# A nanobody against the BRCT domain of a DNA ligase

The target was the BRCT domain of DNA ligase from *Chlorobium phaeovibrioides*.

Target sequence: LVNTNFEGLTVVFTGGLQRHDRSSAGELVVARGGIVVSTVSKKTGLVVAGKEAGSKLEKARKLGLRIITEDEFDALL

Starting nanobody, numbered sequentially like the target: QVQLVESGGGLVQPGGSLRLSCAASGRTFGLSSFWAMAWFRQAPGQGLEAVATILRRGGRTYYADSVKGRFTISRDNSKNTLYLQMNSLRAEDTAVYYCAALWWDYDDEDYWGQGTLVTVSS

The two are predicted to dock like this:
Amino acid sequence: LVNTNFEGLTVVFTGGLQRHDRSSAGELVVARGGIVVSTVSKKTGLVVAGKEAGSKLEKARKLGLRIITEDEFDALL
Amino acid sequence: QVQLVESGGGLVQPGGSLRLSCAASGRTFGLSSFWAMAWFRQAPGQGLEAVATILRRGGRTYYADSVKGRFTISRDNSKNTLYLQMNSLRAEDTAVYYCAALWWDYDDEDYWGQGTLVTVSS
């Protein structure tokens, strides 16, 4: 692993990122011990919301999940 | 659509080996919409655990610490098949194992197989 910054976290991406494509964003999380899946649930540890985020962002808000921006995501790398 | 079918599960003694297969049909592993393929597992009363991931681009692999050194994920694009070689099995590896094709930033959900049971017991 590169580090353990995402260890134990299930991460969901919604919307488009400006500095990462799909593959590189997923790899950044996995390389740091995290899990990336498409489904938002009560067990989701982190939602990264990019441009034009959709229904997953709304579900994350309803569930009170941790939602961050791309800049905040980059700061956690 | 993609259909994923796991096989190769069964009963095995501790220390034994199994090889799981995940055959894809419909659209193939070569589709640009997937960024990774992975094996997950769920033991009774436990949450879902990511076991091993193989990235579509470059084929880089990642493993849970609990299986590192014992399990190997691989794929054969010509057969549209993902594999998990499981060596030195322990009772703690008992779980239903799921194959998944992972998608990001879409209203579409990840694609999951139906699961194959692995039981490690004397």

Every structure and binding effect described here was a computational prediction, not a measurement.

## Trial 1: Y62F

Y62F removed the hydroxyl from binder Tyr62, a CDR2 residue that rested against Val30 and Ala31 on a target helix. The variant was predicted to lose affinity, and the starting sequence remained the working design. No reliable model of the complex emerged, so the contacts could not show what the hydroxyl had contributed.

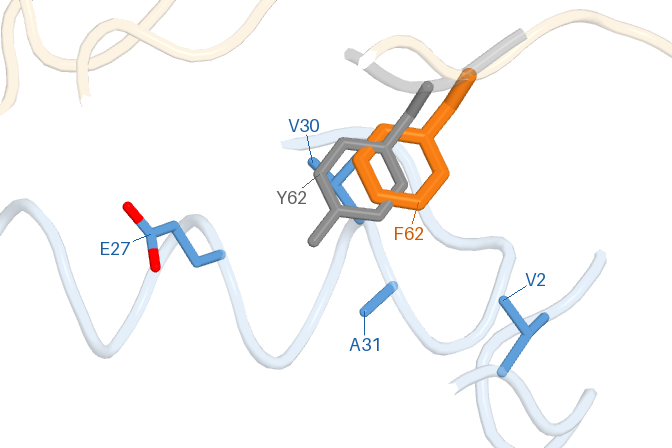
Y62F, with the old side chain gray, the new one orange, and target Val2, Glu27, Val30 and Ala31 blue. These views use one predicted model apiece and draw its polar contacts as dashes; the discussion ignores those that don't recur across predictions.

## Trial 2: W104S

W104S put a small polar residue in place of CDR3 Trp104, which lay against target Asp21 and Arg22. In the prediction, this made the nanobody a far tighter binder, and the variant became the working design.

Ser104 had no lasting target contact, but the binder shifted. Its Trp35 gained a hydrogen bond to the backbone of target Ser23, and its Thr53 and Leu102 settled against target Ile35, while its Phe40 left target Val37. The bulky indole had probably obstructed a better overall fit.

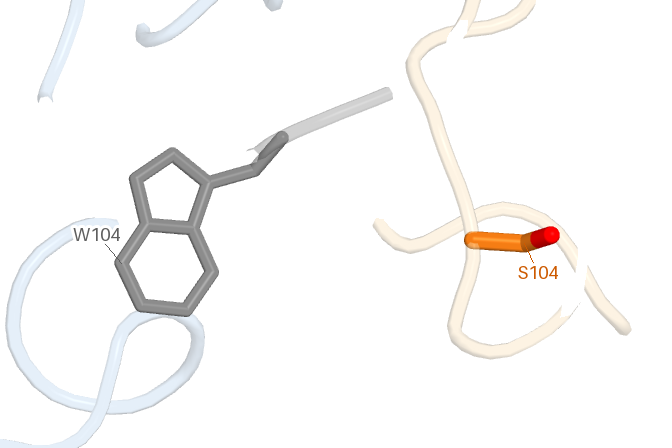
W104S, with the two binders superimposed and no target residue near enough to draw.

## Trial 3: D105R

D105R reversed the charge of CDR3 Asp105, which had no persistent contact with the target. Against the working design, it was predicted to leave a poorer binder and was dropped. Arg105 only grazed target Arg22. Binder Trp103 reached target Phe13 but lost its contact with target Val37 and its hydrogen bond to the Val36 backbone. A positive charge near the target's arginine may have unsettled the loop.

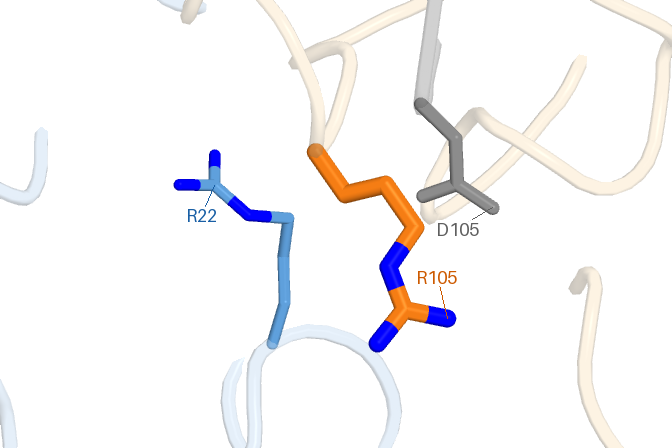
D105R beside target Arg22.

## Trial 4: T53R

T53R placed a long, charged side chain at CDR2 Thr53, which touched target Ile35. Modelled binding was severely impaired, and threonine stayed. The variant could not be placed on the target with confidence, so crowding at this nonpolar contact was only a plausible explanation.

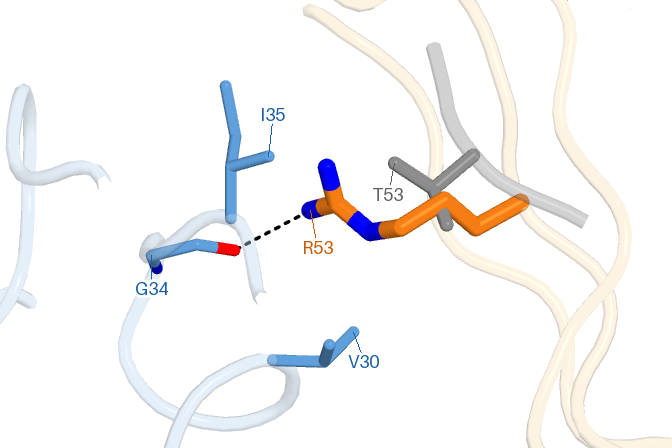
T53R with target Val30, Gly34 and Ile35.

## Trial 5: D108Y

D108Y replaced CDR3 Asp108, which formed salt bridges with target Arg22 and Lys56. The variant lost a great deal of predicted affinity and was set aside. Tyr108 merely brushed target Ser38 and Lys56, and the binder moved. Its Tyr106 met target Phe13 and Gly15, while its Phe40 and Thr53 left target Ile35. The new packing apparently could not make up for the missing charge pairs.

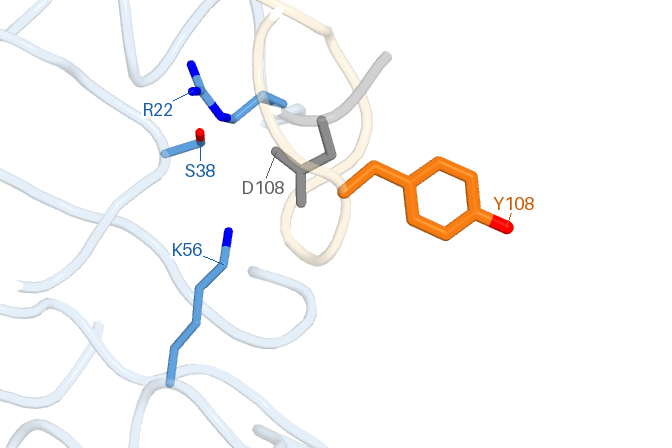
D108Y with target Arg22, Ser38 and Lys56.

## Trial 6: E109F

E109F introduced an aromatic ring at CDR3 Glu109, which made only glancing contact with target Ser38. The replacement was expected to make the nanobody a much looser binder than the working design and was not kept. The modelled arrangement was uncertain, and the faint original contact did not explain so large a loss.

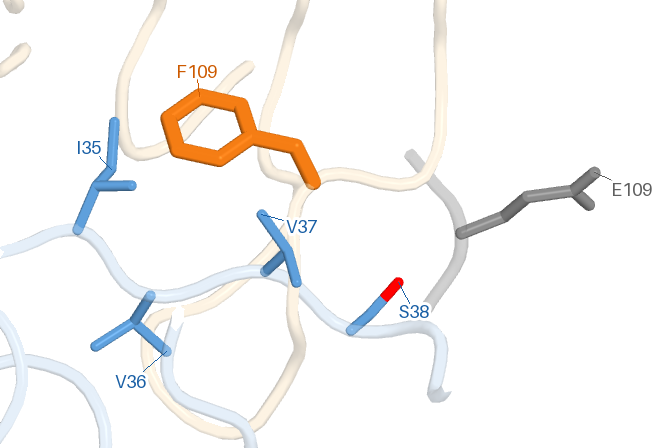
E109F overlaid on the working design, with target Ile35, Val36, Val37 and Ser38.

## Trial 7: D108N

D108N exchanged binder Asp108, the partner of target Arg22 and Lys56, for a neutral amide of nearly the same shape. It was predicted to leave a far poorer binder, so aspartate was retained. Asn108 formed neither salt bridge and only skimmed target Ser38 and Lys56, and the binder shifted. Because size had hardly changed, the result pointed to the negative charge as the useful property.

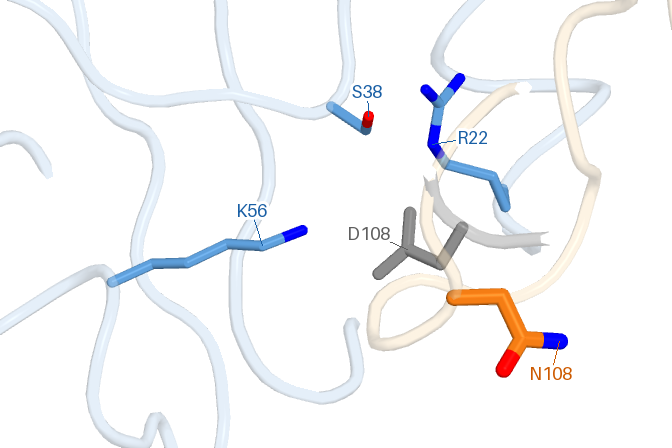
D108N with target Arg22, Ser38 and Lys56.

## Trial 8: L102V

L102V shortened CDR3 Leu102, which leaned on target Ile35 and Val37. In the computation it appeared to impair binding, and leucine stayed. Val102 barely reached target Val36, while binder Thr53 lost target Ile35 and binder Trp103 lost its hydrogen bond to the target backbone. Valine, though still hydrophobic, was probably too short to cover this patch.

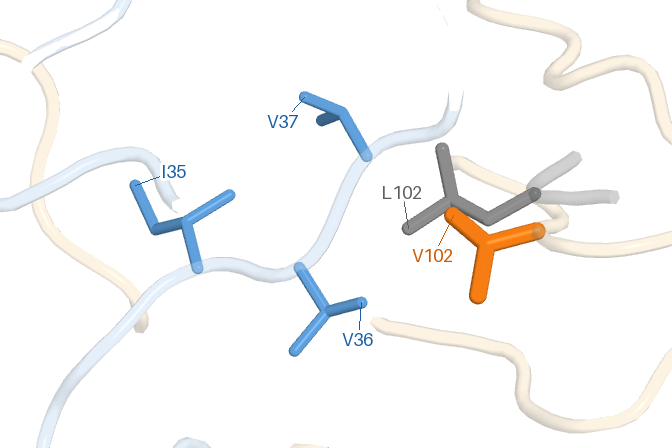
L102V with target Ile35, Val36 and Val37.

## Trial 9: E109K

E109K reversed the charge of binder Glu109, which lightly touched target Ser38. The variant gained predicted affinity and became the working design, now W104S/E109K.

Lys109 was just as peripheral, but contacts changed elsewhere. Binder Trp35 left target Ser23 and took over from binder Trp103 in hydrogen bonding to the backbone of target Val36. Trp103 met target Phe13, and the backbone of binder Ser104 bonded to target Arg22. Since phenylalanine had fared badly here, removing the acid seemed insufficient by itself. A flexible, water-compatible lysine may have helped indirectly by reseating the loop.

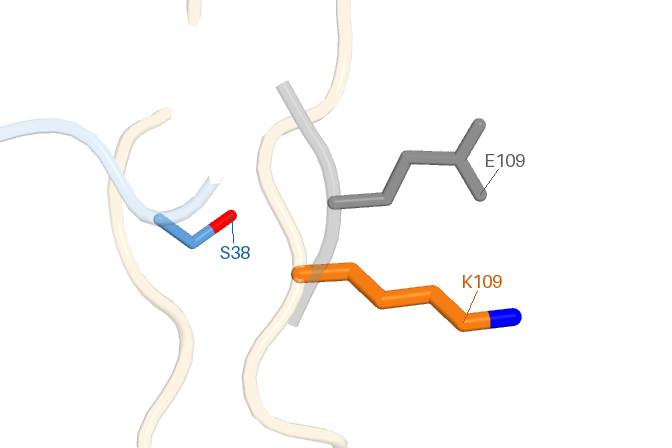
E109K beside target Ser38.

## Trial 10: W103L

W103L replaced CDR3 Trp103, whose indole spread across target Phe13, Arg22, Val36 and Ser38. By prediction, it made the nanobody a far looser binder, and it was discarded. Leu103 kept only a faint contact with target Arg22. The binder changed position, and its Trp35 lost the hydrogen bond to target Val36. Leucine likely lacked the broad, flat surface needed to span this site.

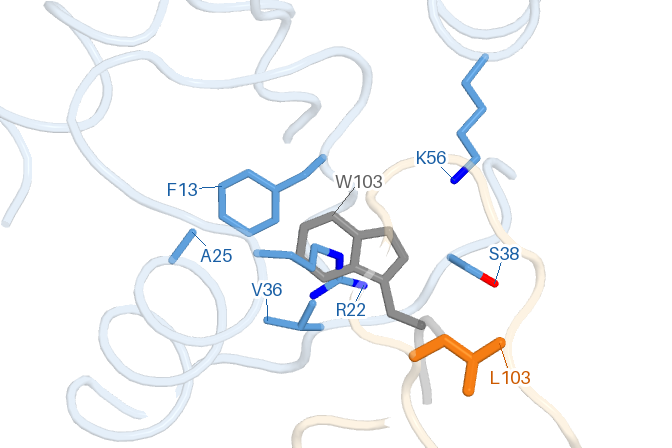
W103L with target Phe13, Arg22, Ala25, Val36, Ser38 and Lys56.

## Trial 11: D108N

D108N was tried again, now alongside Lys109, in a binder whose Asp108 still paired with target Arg22 and Lys56. Against this working design, it was predicted to leave a much poorer binder and was rejected. Asn108 made marginal contact with target Arg22 and Ser38, and binder Trp35 lost its bond to target Val36. The need for the charge seemed to have survived the neighboring replacement.

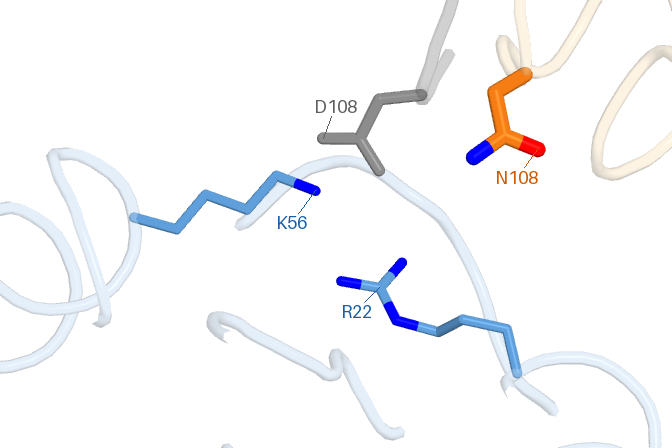
D108N with target Arg22 and Lys56.

## Trial 12: W35Y

W35Y put a smaller aromatic residue at CDR1 Trp35, which contacted target Gly26, Val30, Ile35 and Val36 and hydrogen bonded to the Val36 backbone. It improved modelled binding, and the working design became W35Y/W104S/E109K.

Tyr35 preserved that hydrogen bond and lay against target Ser23, Gly26 and Val36. In CDR2, Leu55 reached target Val30, and Arg57 gained hydrogen bonds to target Ser23 and Ser24. Binder Thr53 gave up target Ile35, and binder Arg60 lost its salt bridge to target Glu27. The narrower ring may have let CDR2 fit the helix better, outweighing those losses.

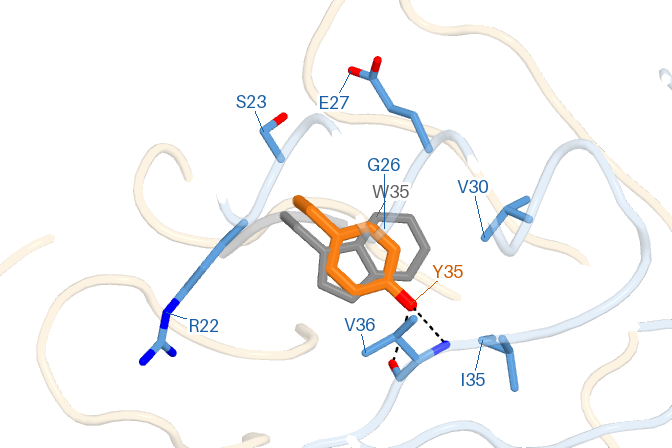
W35Y with target Ser23, Gly26, Val30, Ile35, Val36 and their neighbors.

## Trial 13: D108Q

D108Q substituted a longer, neutral amide for binder Asp108, which lay against target Arg22 and formed salt bridges with it and Lys56. The variant was computed to lose affinity and was not carried forward. Gln108 found no stable partner, and binder Arg57 lost its hydrogen bonds to target Ser23 and Ser24. Extra reach apparently did not compensate for lost charge.

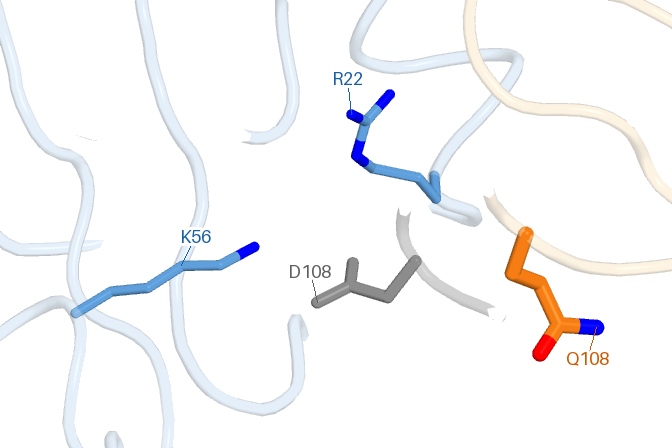
D108Q with target Arg22 and Lys56.

## Trial 14: D110Q

D110Q altered CDR3 Asp110, which sat against target Val37 and Ser38 and held Ser38 through both backbone and side-chain hydrogen bonds. Predicted binding deteriorated sharply, and aspartate was kept. No dependable bound structure was obtained. A longer, uncharged side chain may have been unable to meet the close geometric demands of those bonds.

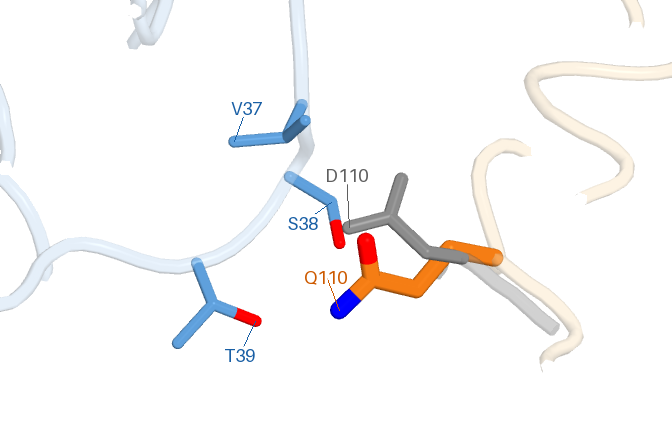
D110Q overlaid on the working design, with target Val37, Ser38 and Thr39.

## Trial 15: Y62I

Y62I removed the ring of binder Tyr62, which by then covered target Leu1, Val30 and Ala31. The nanobody was expected to bind more loosely than the working design, which stayed as it was. Ile62 retained only target Val30, and binder Thr53 lost its own contact with that residue. Taken with Y62F, this suggested that hydrophobicity alone was insufficient and that the whole phenol group mattered.

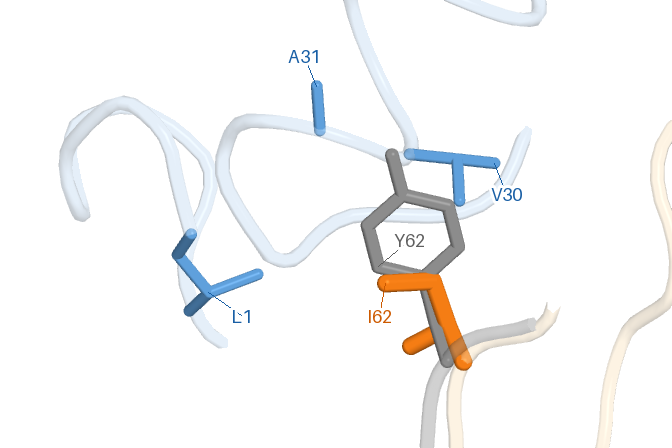
Y62I with target Leu1, Val30 and Ala31.

## Trial 16: W103Y

W103Y changed the aromatic group of binder Trp103, then in contact with target Phe13, Arg22, Ala25, Val36 and Ser38. It was predicted to leave a poorer binder, and tryptophan remained. Tyr103 held target Phe13, Arg22 and Val36 but missed Ala25 and Ser38. A single ring seemed to fill the site better than leucine had in an earlier design, though less completely than the indole.

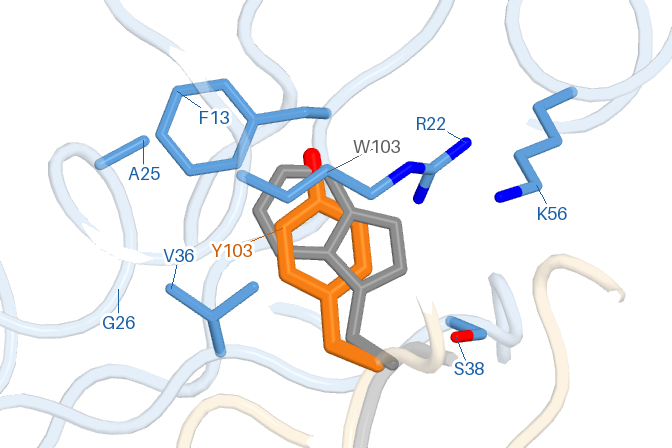
W103Y with target Phe13, Arg22, Ala25, Val36, Ser38 and their neighbors.

## Trial 17: D108Y

D108Y returned in the design carrying Tyr35 and Lys109, where binder Asp108 bridged target Arg22 and Lys56. The variant lost predicted affinity and was not adopted. Tyr108 lay against target Arg22 without either salt bridge. Binder Ser104 lost its backbone bond to that arginine, and binder Trp103 left target Ser38. The penalty was milder than in trial 5, but packing again seemed an inadequate substitute for charge.

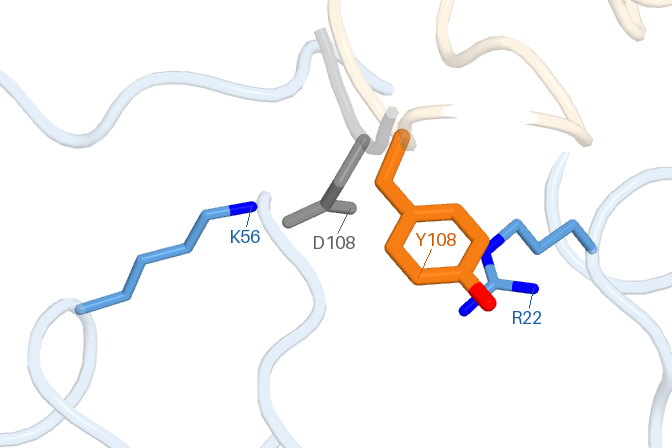
D108Y with target Arg22 and Lys56.

## The final design: W35Y/W104S/E109K

The best design was the one reached in trial 12. It was predicted to bind far better than the starting nanobody, and its interface was modelled with confidence.

Final sequence: QVQLVESGGGLVQPGGSLRLSCAASGRTFGLSSFYAMAWFRQAPGQGLEAVATILRRGGRTYYADSVKGRFTISRDNSKNTLYLQMNSLRAEDTAVYYCAALWSDYDDKDYWGQGTLVTVSS

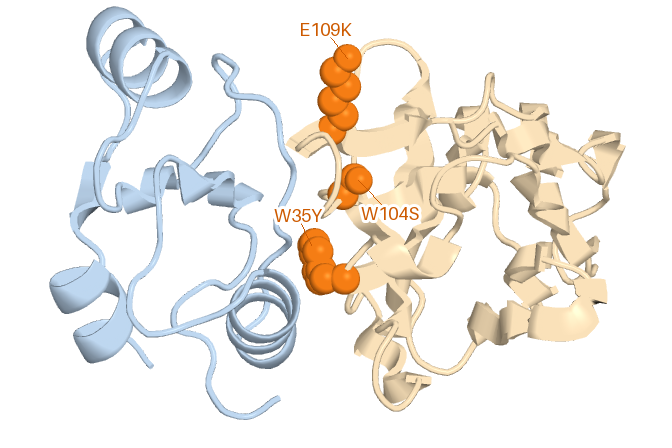
The final complex, with the target pale blue, the binder pale orange and the W35Y/W104S/E109K side chains as orange spheres.

## What the target wanted from a binder

The predictions favored short acidic side chains at two CDR3 positions: Asp108 to pair with target Arg22 and Lys56, and Asp110 to hydrogen bond with target Ser38. Nearby, they favored the full indole of binder Trp103 across target Phe13, Arg22 and Val36, and the reach of binder Leu102 toward target Ile35.

Along the target helix, the preferred binder residues were Tyr35, which also bonded to the backbone of target Val36, a compact Thr53, and Tyr62 over target Val30 and Ala31. Binder Leu55, Arg56 and Arg57 added contacts there but were never varied. Two positions with little side-chain contact also mattered: serine was preferred to tryptophan at 104, and lysine to glutamate at 109.

The predictions argued against neutralizing Asp108 or Asp110, trimming Tyr62, Leu102 or Trp103, and introducing arginine at binder position 53 or 105 or phenylalanine at 109.